Biochemist: Let's begin with the two chains. The target is a phage gp6-like head-tail connector protein from Candidatus Falkowbacteria bacterium, possibly one domain of it: MGTYISQSDVENVFGEDNVLVWSDLDASDSVDATRIATGIATAEEDVENRFRDGDYAIPFSSALSTIKDWCAKLAGLWLYECRPKRDSDTDDEYYAKMREQVDVDIDAYTSGQRRLNLTRADSGSPRAPVVV
The binder is a 69-residue minibinder, and this is its starting sequence: SSEIEFVKELLEGLREFDREGQKRLMELFKELSNKGDPAADIVFEAHMRFVQEMNEIRNALKELLAALQ

A model of the two together, with the target as the first chain:
Amino acid sequence: MGTYISQSDVENVFGEDNVLVWSDLDASDSVDATRIATGIATAEEDVENRFRDGDYAIPFSSALSTIKDWCAKLAGLWLYECRPKRDSDTDDEYYAKMREQVDVDIDAYTSGQRRLNLTRADSGSPRAPVVV
Amino acid sequence: SSEIEFVKELLEGLREFDREGQKRLMELFKELSNKGDPAADIVFEAHMRFVQEMNEIRNALKELLAALQ
Repeated sequence: MGTYISQSDVENVFGEDNVLVWSDLDASDSVDATRIATGIATAEEDVENRFRDGDYAIPFSSALSTIKDWCAKLAGLWLYECRPKRDSDTDDEYYAKMREQVDVDIDAYTSGQRRLNLTRADSGSPRAPVVV
Repeated sequence: SSEIEFVKELLEGLREFDREGQKRLMELFKELSNKGDPAADIVFEAHMRFVQEMNEIRNALKELLAALQ
């Protein structure tokens, strides 16, 4: 269980079978919950670090669906990309594209092109979302 | 009961359809991407949606199976 997402959130993006296989470094045919938790923690810290010292309070004041989506994608990508046994996997281009899209999307919010409805770092009230 | 057996059959069929669908959509993405075909973006989104929908359907059927037992 992470701060913003759970194993089921990662499974909802990648499917239960992929998460099982990618977490199971020992080929035990079972989910490695500890490795999944590590991937979740890594992804959540990555997202928080991208926003640290910016407009929003860290930890984020709520688990908005946008925050959860980023974390779930990055967690599953970590599981996929950090496996020692990637020689049999030809899906690298697909998952690289997913990572690029997540990075671009996060950059839109860290650059101020888009805003999140979250508590700001200056202790002010959350700003209303900018609709343009 | 016949209802339980039917739901189990649905789950087995869904698993195979899910696996084949994921495989074929991934192959199509790679093929179109290698050709530089902009339809690769459409297939990319379709693959993501397919994975999500299959997971949701499977979970709903598992809940139904649990309720029938």
Where do they meet?

Structural biologist: The target offers two helical stretches, E11 to N18 (interrupted by a loop at G15) and E93 to Q101, plus the loop D89 to D91. K73 lies at the edge. Much of this surface is acidic, with Y94 and M98 as greasier spots and K97 as a positive one. Two binder helices cover it. On helix 1, M26 and F29 lie against Y94, K30 reaches T90 and D91, and S33 hydrogen-bonds to E93. On helix 2, D41 pairs with K97, F44 and H47 contact Y94, M48 meets M98, V51 meets F14, N55 hydrogen-bonds to N12, and K62 pairs with E16.

Biochemist: How firm is all this?

Structural biologist: It is computed, not measured: a structure prediction model supplies the poses, and its own rating of each interface supplies the binding changes. The starting design is our first template.

Biochemist: First substitution: K to V at position 30, on helix 1. The template's K30 forms a salt bridge with target D91 and hydrogen bonds to T90, including its backbone. What becomes of the variant?

Structural biologist: It is expected to be a much weaker binder, so the template stays. V30 merely rests against target E93, and a new salt bridge from binder R15 to target D17 doesn't make up for the change. The likely reason is that valine has no charge to offer D91.

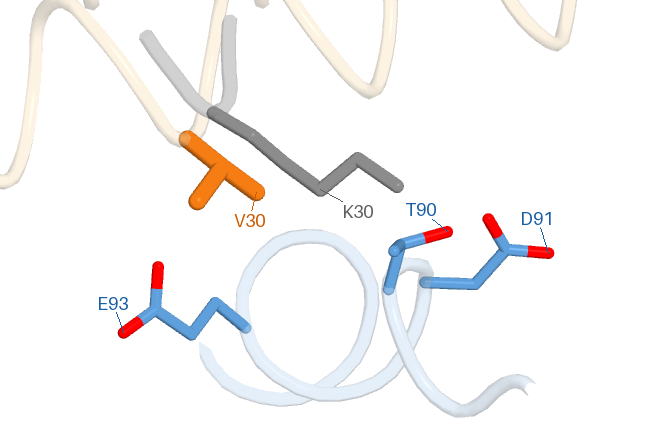
K to V at position 30, with target residues T90, D91 and E93; the old side chain is gray, the new one orange and the target blue. These views use one predicted model apiece and draw its polar contacts as dashes; the text goes by what most predictions agree on, which may be fewer bonds.

Biochemist: Next, E to M at position 56, on helix 2. The old glutamate only grazes target N12.

Structural biologist: The predicted effect is neutral, and the template is kept. M56 finds no lasting contact with the target. Little was being made here, so there was probably little to lose.

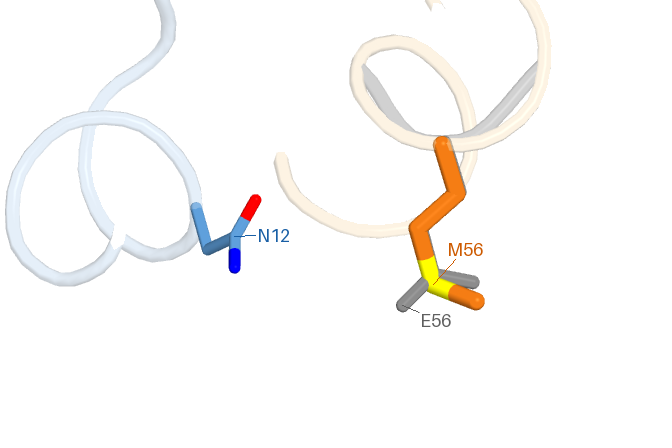
E to M at position 56, with target residue N12.

Biochemist: Now F to L at position 44, on helix 2. The phenylalanine lies against target Y94, K97, M98 and Q101. Leucine is still hydrophobic, so is that enough?

Structural biologist: Apparently not: the substitution is predicted to be very harmful, and F44 remains in the template. The model no longer settles on a docked arrangement, so there are no new contacts to read. Leucine is smaller and lacks the aromatic ring, which may leave this broad contact underfilled.

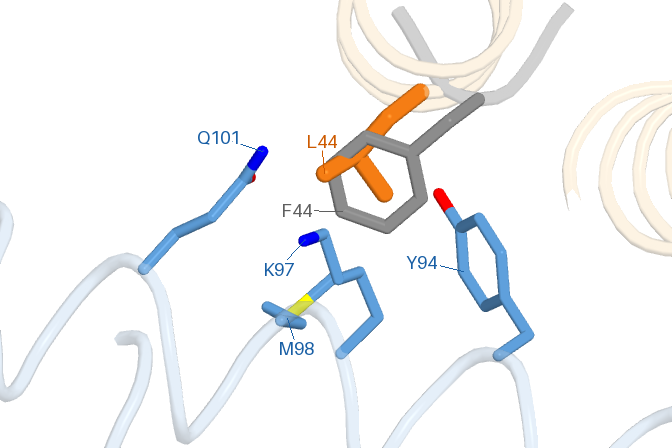
F to L at position 44, with target residues Y94, K97, M98 and Q101.

Biochemist: What about M to Y at position 26, on helix 1? The methionine sits against target D91 and Y94.

Structural biologist: This variant is expected to be a far weaker binder, and the template doesn't change. Y26 still touches D91 and Y94, and adds a hydrogen bond to the backbone of T90. But its neighbors suffer: K30 loses its salt bridge with D91 and its bond to the T90 backbone, and S33 loses E93. Binder R15 gains target D17. Tyrosine's bulk may be what disturbs the neighbors.

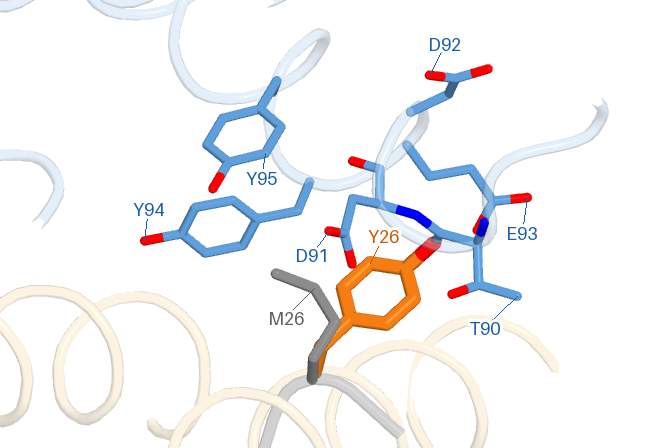
M to Y at position 26, with target residues T90, D91, D92, E93, Y94 and Y95.

Biochemist: Back to position 30, this time K to D. The template still has the lysine paired with target D91 and bonded to T90.

Structural biologist: The substitution is expected to hurt, plainly though not as severely as valine did. The lysine stays. D30 ends up near target E93, negative beside negative, while binder R15 again picks up D17. Reversing the charge next to an acidic patch probably costs both the old attraction and some new repulsion.

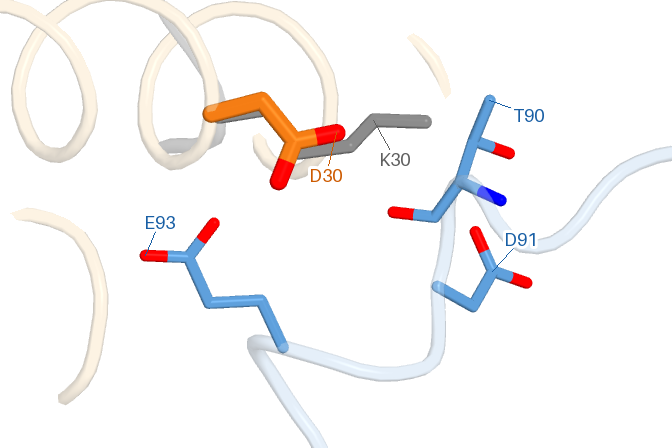
K to D at position 30, with target residues T90, D91 and E93.

Biochemist: Then K to W at position 62, near the end of helix 2, where the lysine forms a salt bridge with target E16.

Structural biologist: The predicted effect is strongly negative, and the template keeps K62. W62 makes no stable contact with the target. Tryptophan is large but uncharged, so it can't replace the salt bridge, which is the simplest explanation.

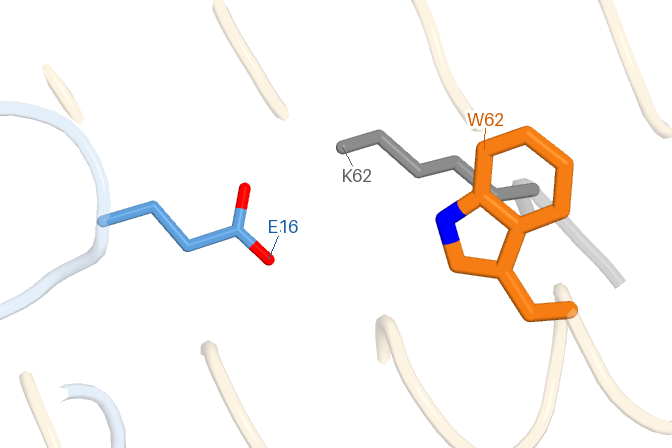
K to W at position 62, with target residue E16.

Biochemist: Q to N at position 52, on helix 2, looks gentle. Both are polar amides, and Q52 has only a slight contact with target N12.

Structural biologist: Even so, the variant is predicted to be a much weaker binder, and Q52 stays. The model loses its grip on the docked pose altogether. Asparagine is one carbon shorter, but such a faint contact doesn't explain so large a drop, and I'd leave the cause open.

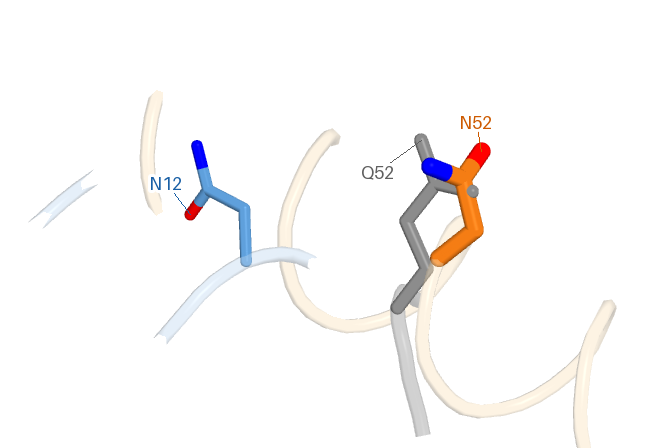
Q to N at position 52, with target residue N12.

Biochemist: F to R at position 29, on helix 1. The phenylalanine packs between target E93, Y94 and K97. Could arginine use that glutamate?

Structural biologist: There is no sign of it. The substitution is predicted to be severely harmful, and the template is unchanged. No trustworthy placement emerges for the variant, so any contact with E93 would be guesswork. Trading an aromatic side chain for a charged one likely gives up the packing on Y94.

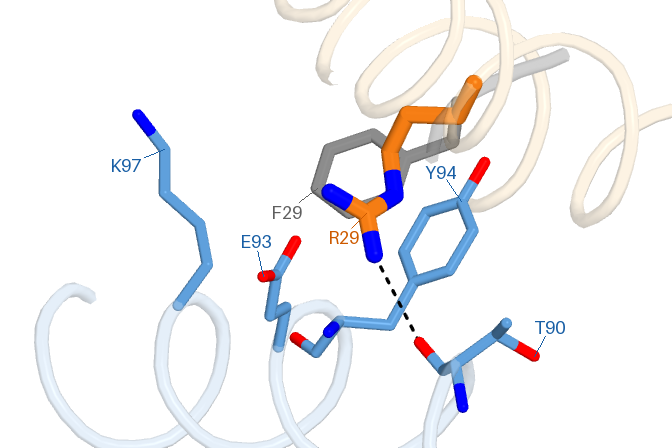
F to R at position 29, with target residues T90, E93, Y94 and K97.

Biochemist: M to W at position 48, on helix 2? The methionine contacts target M98, and tryptophan would bring more hydrophobic surface.

Structural biologist: More surface doesn't pay here: the variant is expected to be a far weaker binder, and M48 is retained. The predicted complex becomes too uncertain to interpret. Tryptophan may simply be too big for the space beside M98.

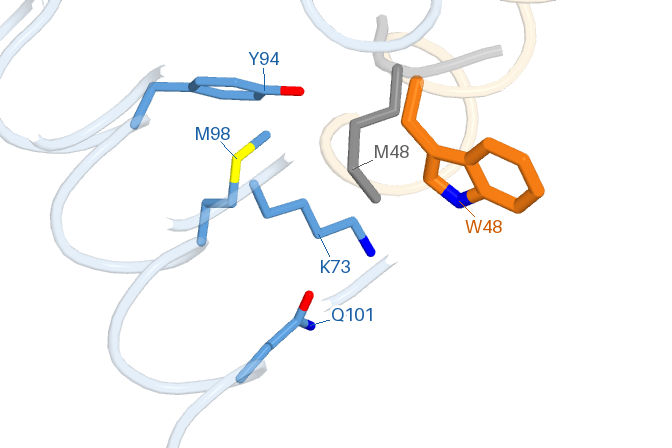
M to W at position 48, with target residues K73, Y94, M98 and Q101.

Biochemist: Position 29 again, now F to N: small, polar and uncharged. The old contacts are the same, target E93, Y94 and K97.

Structural biologist: This too is expected to hurt badly, so F29 stays in the template. Once more the model can't place the binder with any assurance. Arginine and asparagine differ in size and charge, but neither is aromatic or greasy, and that shared lack is the likeliest reason.

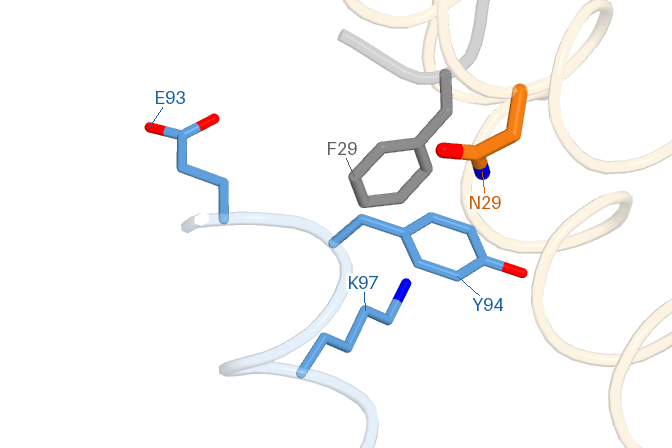
F to N at position 29, with target residues E93, Y94 and K97.

Biochemist: N to R at position 55, on helix 2. The asparagine hydrogen-bonds to target N12, and the acidic E11 and E16 are close by. Arginine sounds sensible.

Structural biologist: On charge alone, yes, yet the variant is predicted to be a much weaker binder and is not carried forward. Its docking is left unresolved, so we can't see what R55 would touch. The old bond to N12 may be missed, but the contacts don't really explain the result.

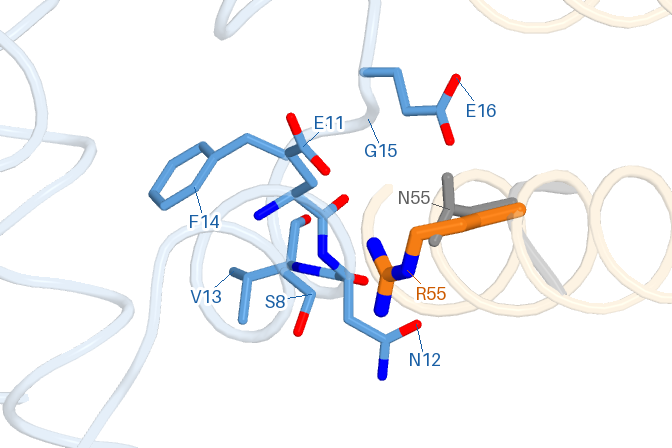
N to R at position 55, with the variant laid onto the earlier design's pose and target residues S8, E11, N12, V13, F14, G15 and E16.

Biochemist: R to K at position 58, one helical turn further along helix 2. The arginine hardly meets target E16. Does swapping one positive residue for another matter?

Structural biologist: It does: the substitution is predicted to be helpful, and this variant becomes the new template. K58 forms a salt bridge with E16, which R58 did not. Since both side chains are positive, the gain probably comes from how lysine's different size and shape fit here, not from charge alone.

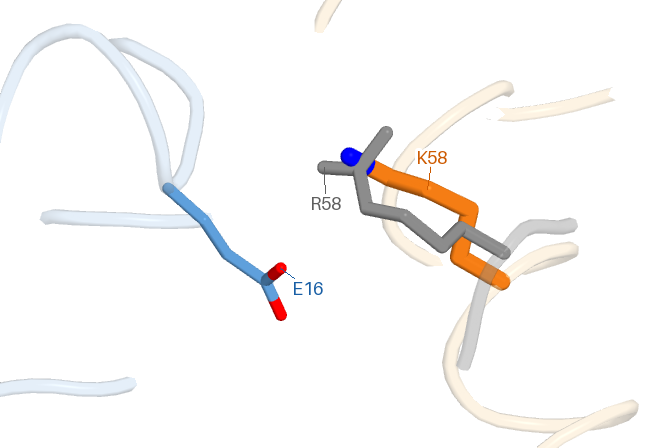
R to K at position 58, with target residue E16.

Biochemist: With K58 in place, N to E at position 55. The asparagine now packs on target N12 as well as hydrogen-bonding to it. Glutamate would put a negative charge near E11 and E16.

Structural biologist: Despite that, the variant is expected to be a stronger binder, and it becomes the template. E55 packs on E11, N12, G15 and E16 and hydrogen-bonds to the backbone of E16, though its charge does sit close to that of E16. Binder R15 also gains a salt bridge with target E16. The wider contact may outweigh the repulsion.

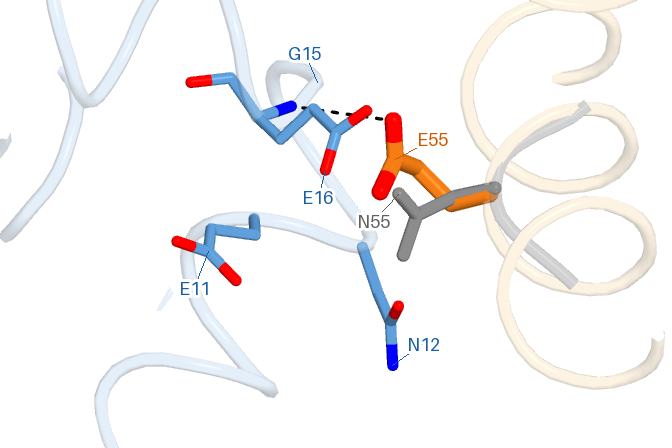
N to E at position 55, with target residues E11, N12, G15 and E16.

Biochemist: On this template, M to I at position 26. The methionine now touches target D91, Y94 and Y95.

Structural biologist: The predicted effect is negative, a clear loss but not a drastic one, and M26 stays. I26 keeps D91 and Y94 but drops Y95. K30 no longer packs on D91, nor E55 on E16, while binder Q22 gains a hydrogen bond to N18. Isoleucine is just as greasy, so its shorter, branched shape is the likelier problem.

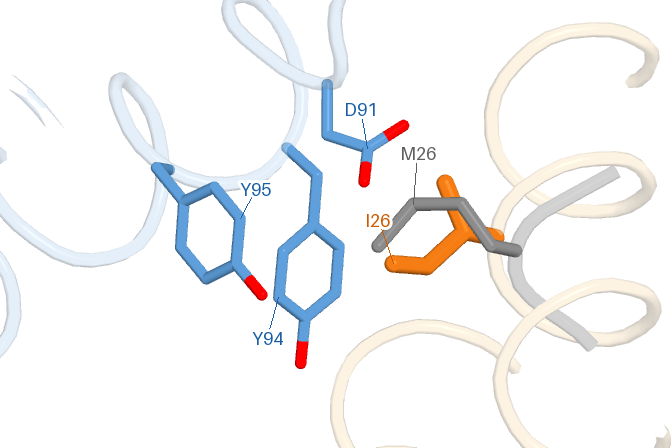
M to I at position 26, with target residues D91, Y94 and Y95.

Biochemist: K to Y at position 30? The lysine now has salt bridges with both D89 and D91, packs on D91, and bonds to the T90 backbone.

Structural biologist: The variant is expected to be a much weaker binder, and the lysine stays. Y30 is far from idle: it packs on D91, E93 and Y94 and hydrogen-bonds to the backbone of all three. M26, however, loses Y95. As with valine and aspartate, the positive charge facing the acidic loop is gone, and the new contacts seemingly don't repay it.

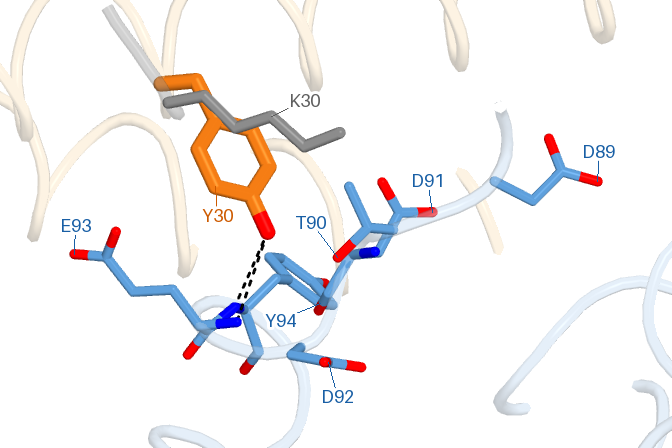
K to Y at position 30, with target residues D89, T90, D91, D92, E93 and Y94.

Biochemist: N to H at position 34, near the end of helix 1, where the asparagine only brushes target E93.

Structural biologist: It is predicted to be harmless, with no real change either way, and the template stands. H34 has no lasting contact with the target, so this position probably lies at the margin of the interface.

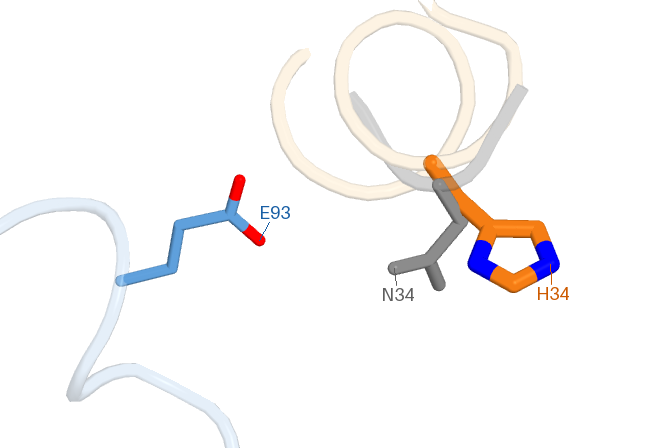
N to H at position 34, with target residue E93.

Biochemist: And E to Q at position 45, on helix 2, beside target Q101?

Structural biologist: The glutamate's contact with Q101 is slight. The variant is predicted to bind about as well as the template, which is kept. Q45 has the same slight contact. Q101 is uncharged, so losing the negative charge likely matters little.

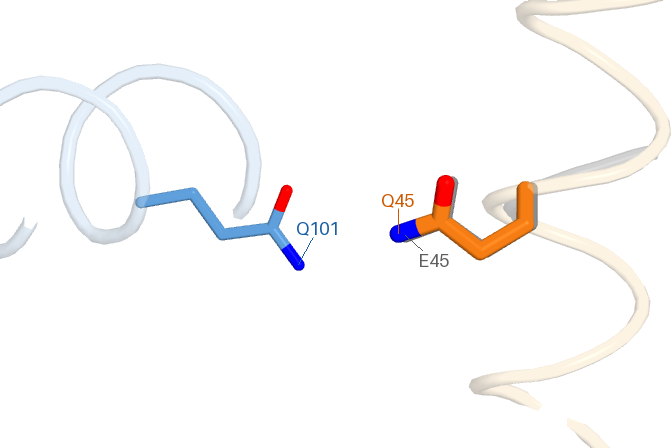
E to Q at position 45, with target residue Q101.

Biochemist: Which design is the overall best, then?

Structural biologist: The one carrying R to K at position 58 and N to E at position 55, which is predicted to bind better than the starting design: SSEIEFVKELLEGLREFDREGQKRLMELFKELSNKGDPAADIVFEAHMRFVQEMEEIKNALKELLAALQ

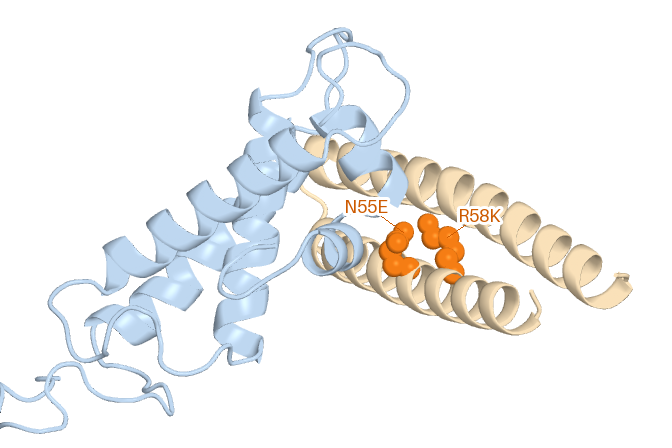
The whole final complex, with the target in pale blue, the binder in pale orange, and the side chains that differ from the start as orange spheres.

Biochemist: What does this target want from a binder?

Structural biologist: The predictions favor a greasy core around Y94 and M98, ringed by well-placed charges. At positions 29 and 44 they favor phenylalanine: polar replacements at 29 and leucine at 44 all look costly. At 26 and 48 they favor methionine, while tyrosine or isoleucine at 26 and tryptophan at 48 fare worse.

Biochemist: And the charges?

Structural biologist: Position 30 wants a lysine facing D89 and D91; valine, aspartate and tyrosine all lose out. Lysine also looks best at 58 and 62, near E16, though only one alternative was compared at each. Position 55 is a caution: glutamate is favored beside acidic residues where arginine is not, so counting charges isn't enough. Those two were also tried on different templates.

Biochemist: What should a designer avoid?

Structural biologist: Removing the aromatics, giving up the lysines that face acidic residues, or adding bulk where methionine already fits. Positions 34, 45 and 56 seem tolerant of the single change each received. Position 52 doesn't, for reasons the contacts don't show. R19, S33, D41, H47 and V51 also touch the target in the final model, but no substitution tests them, so their importance remains open.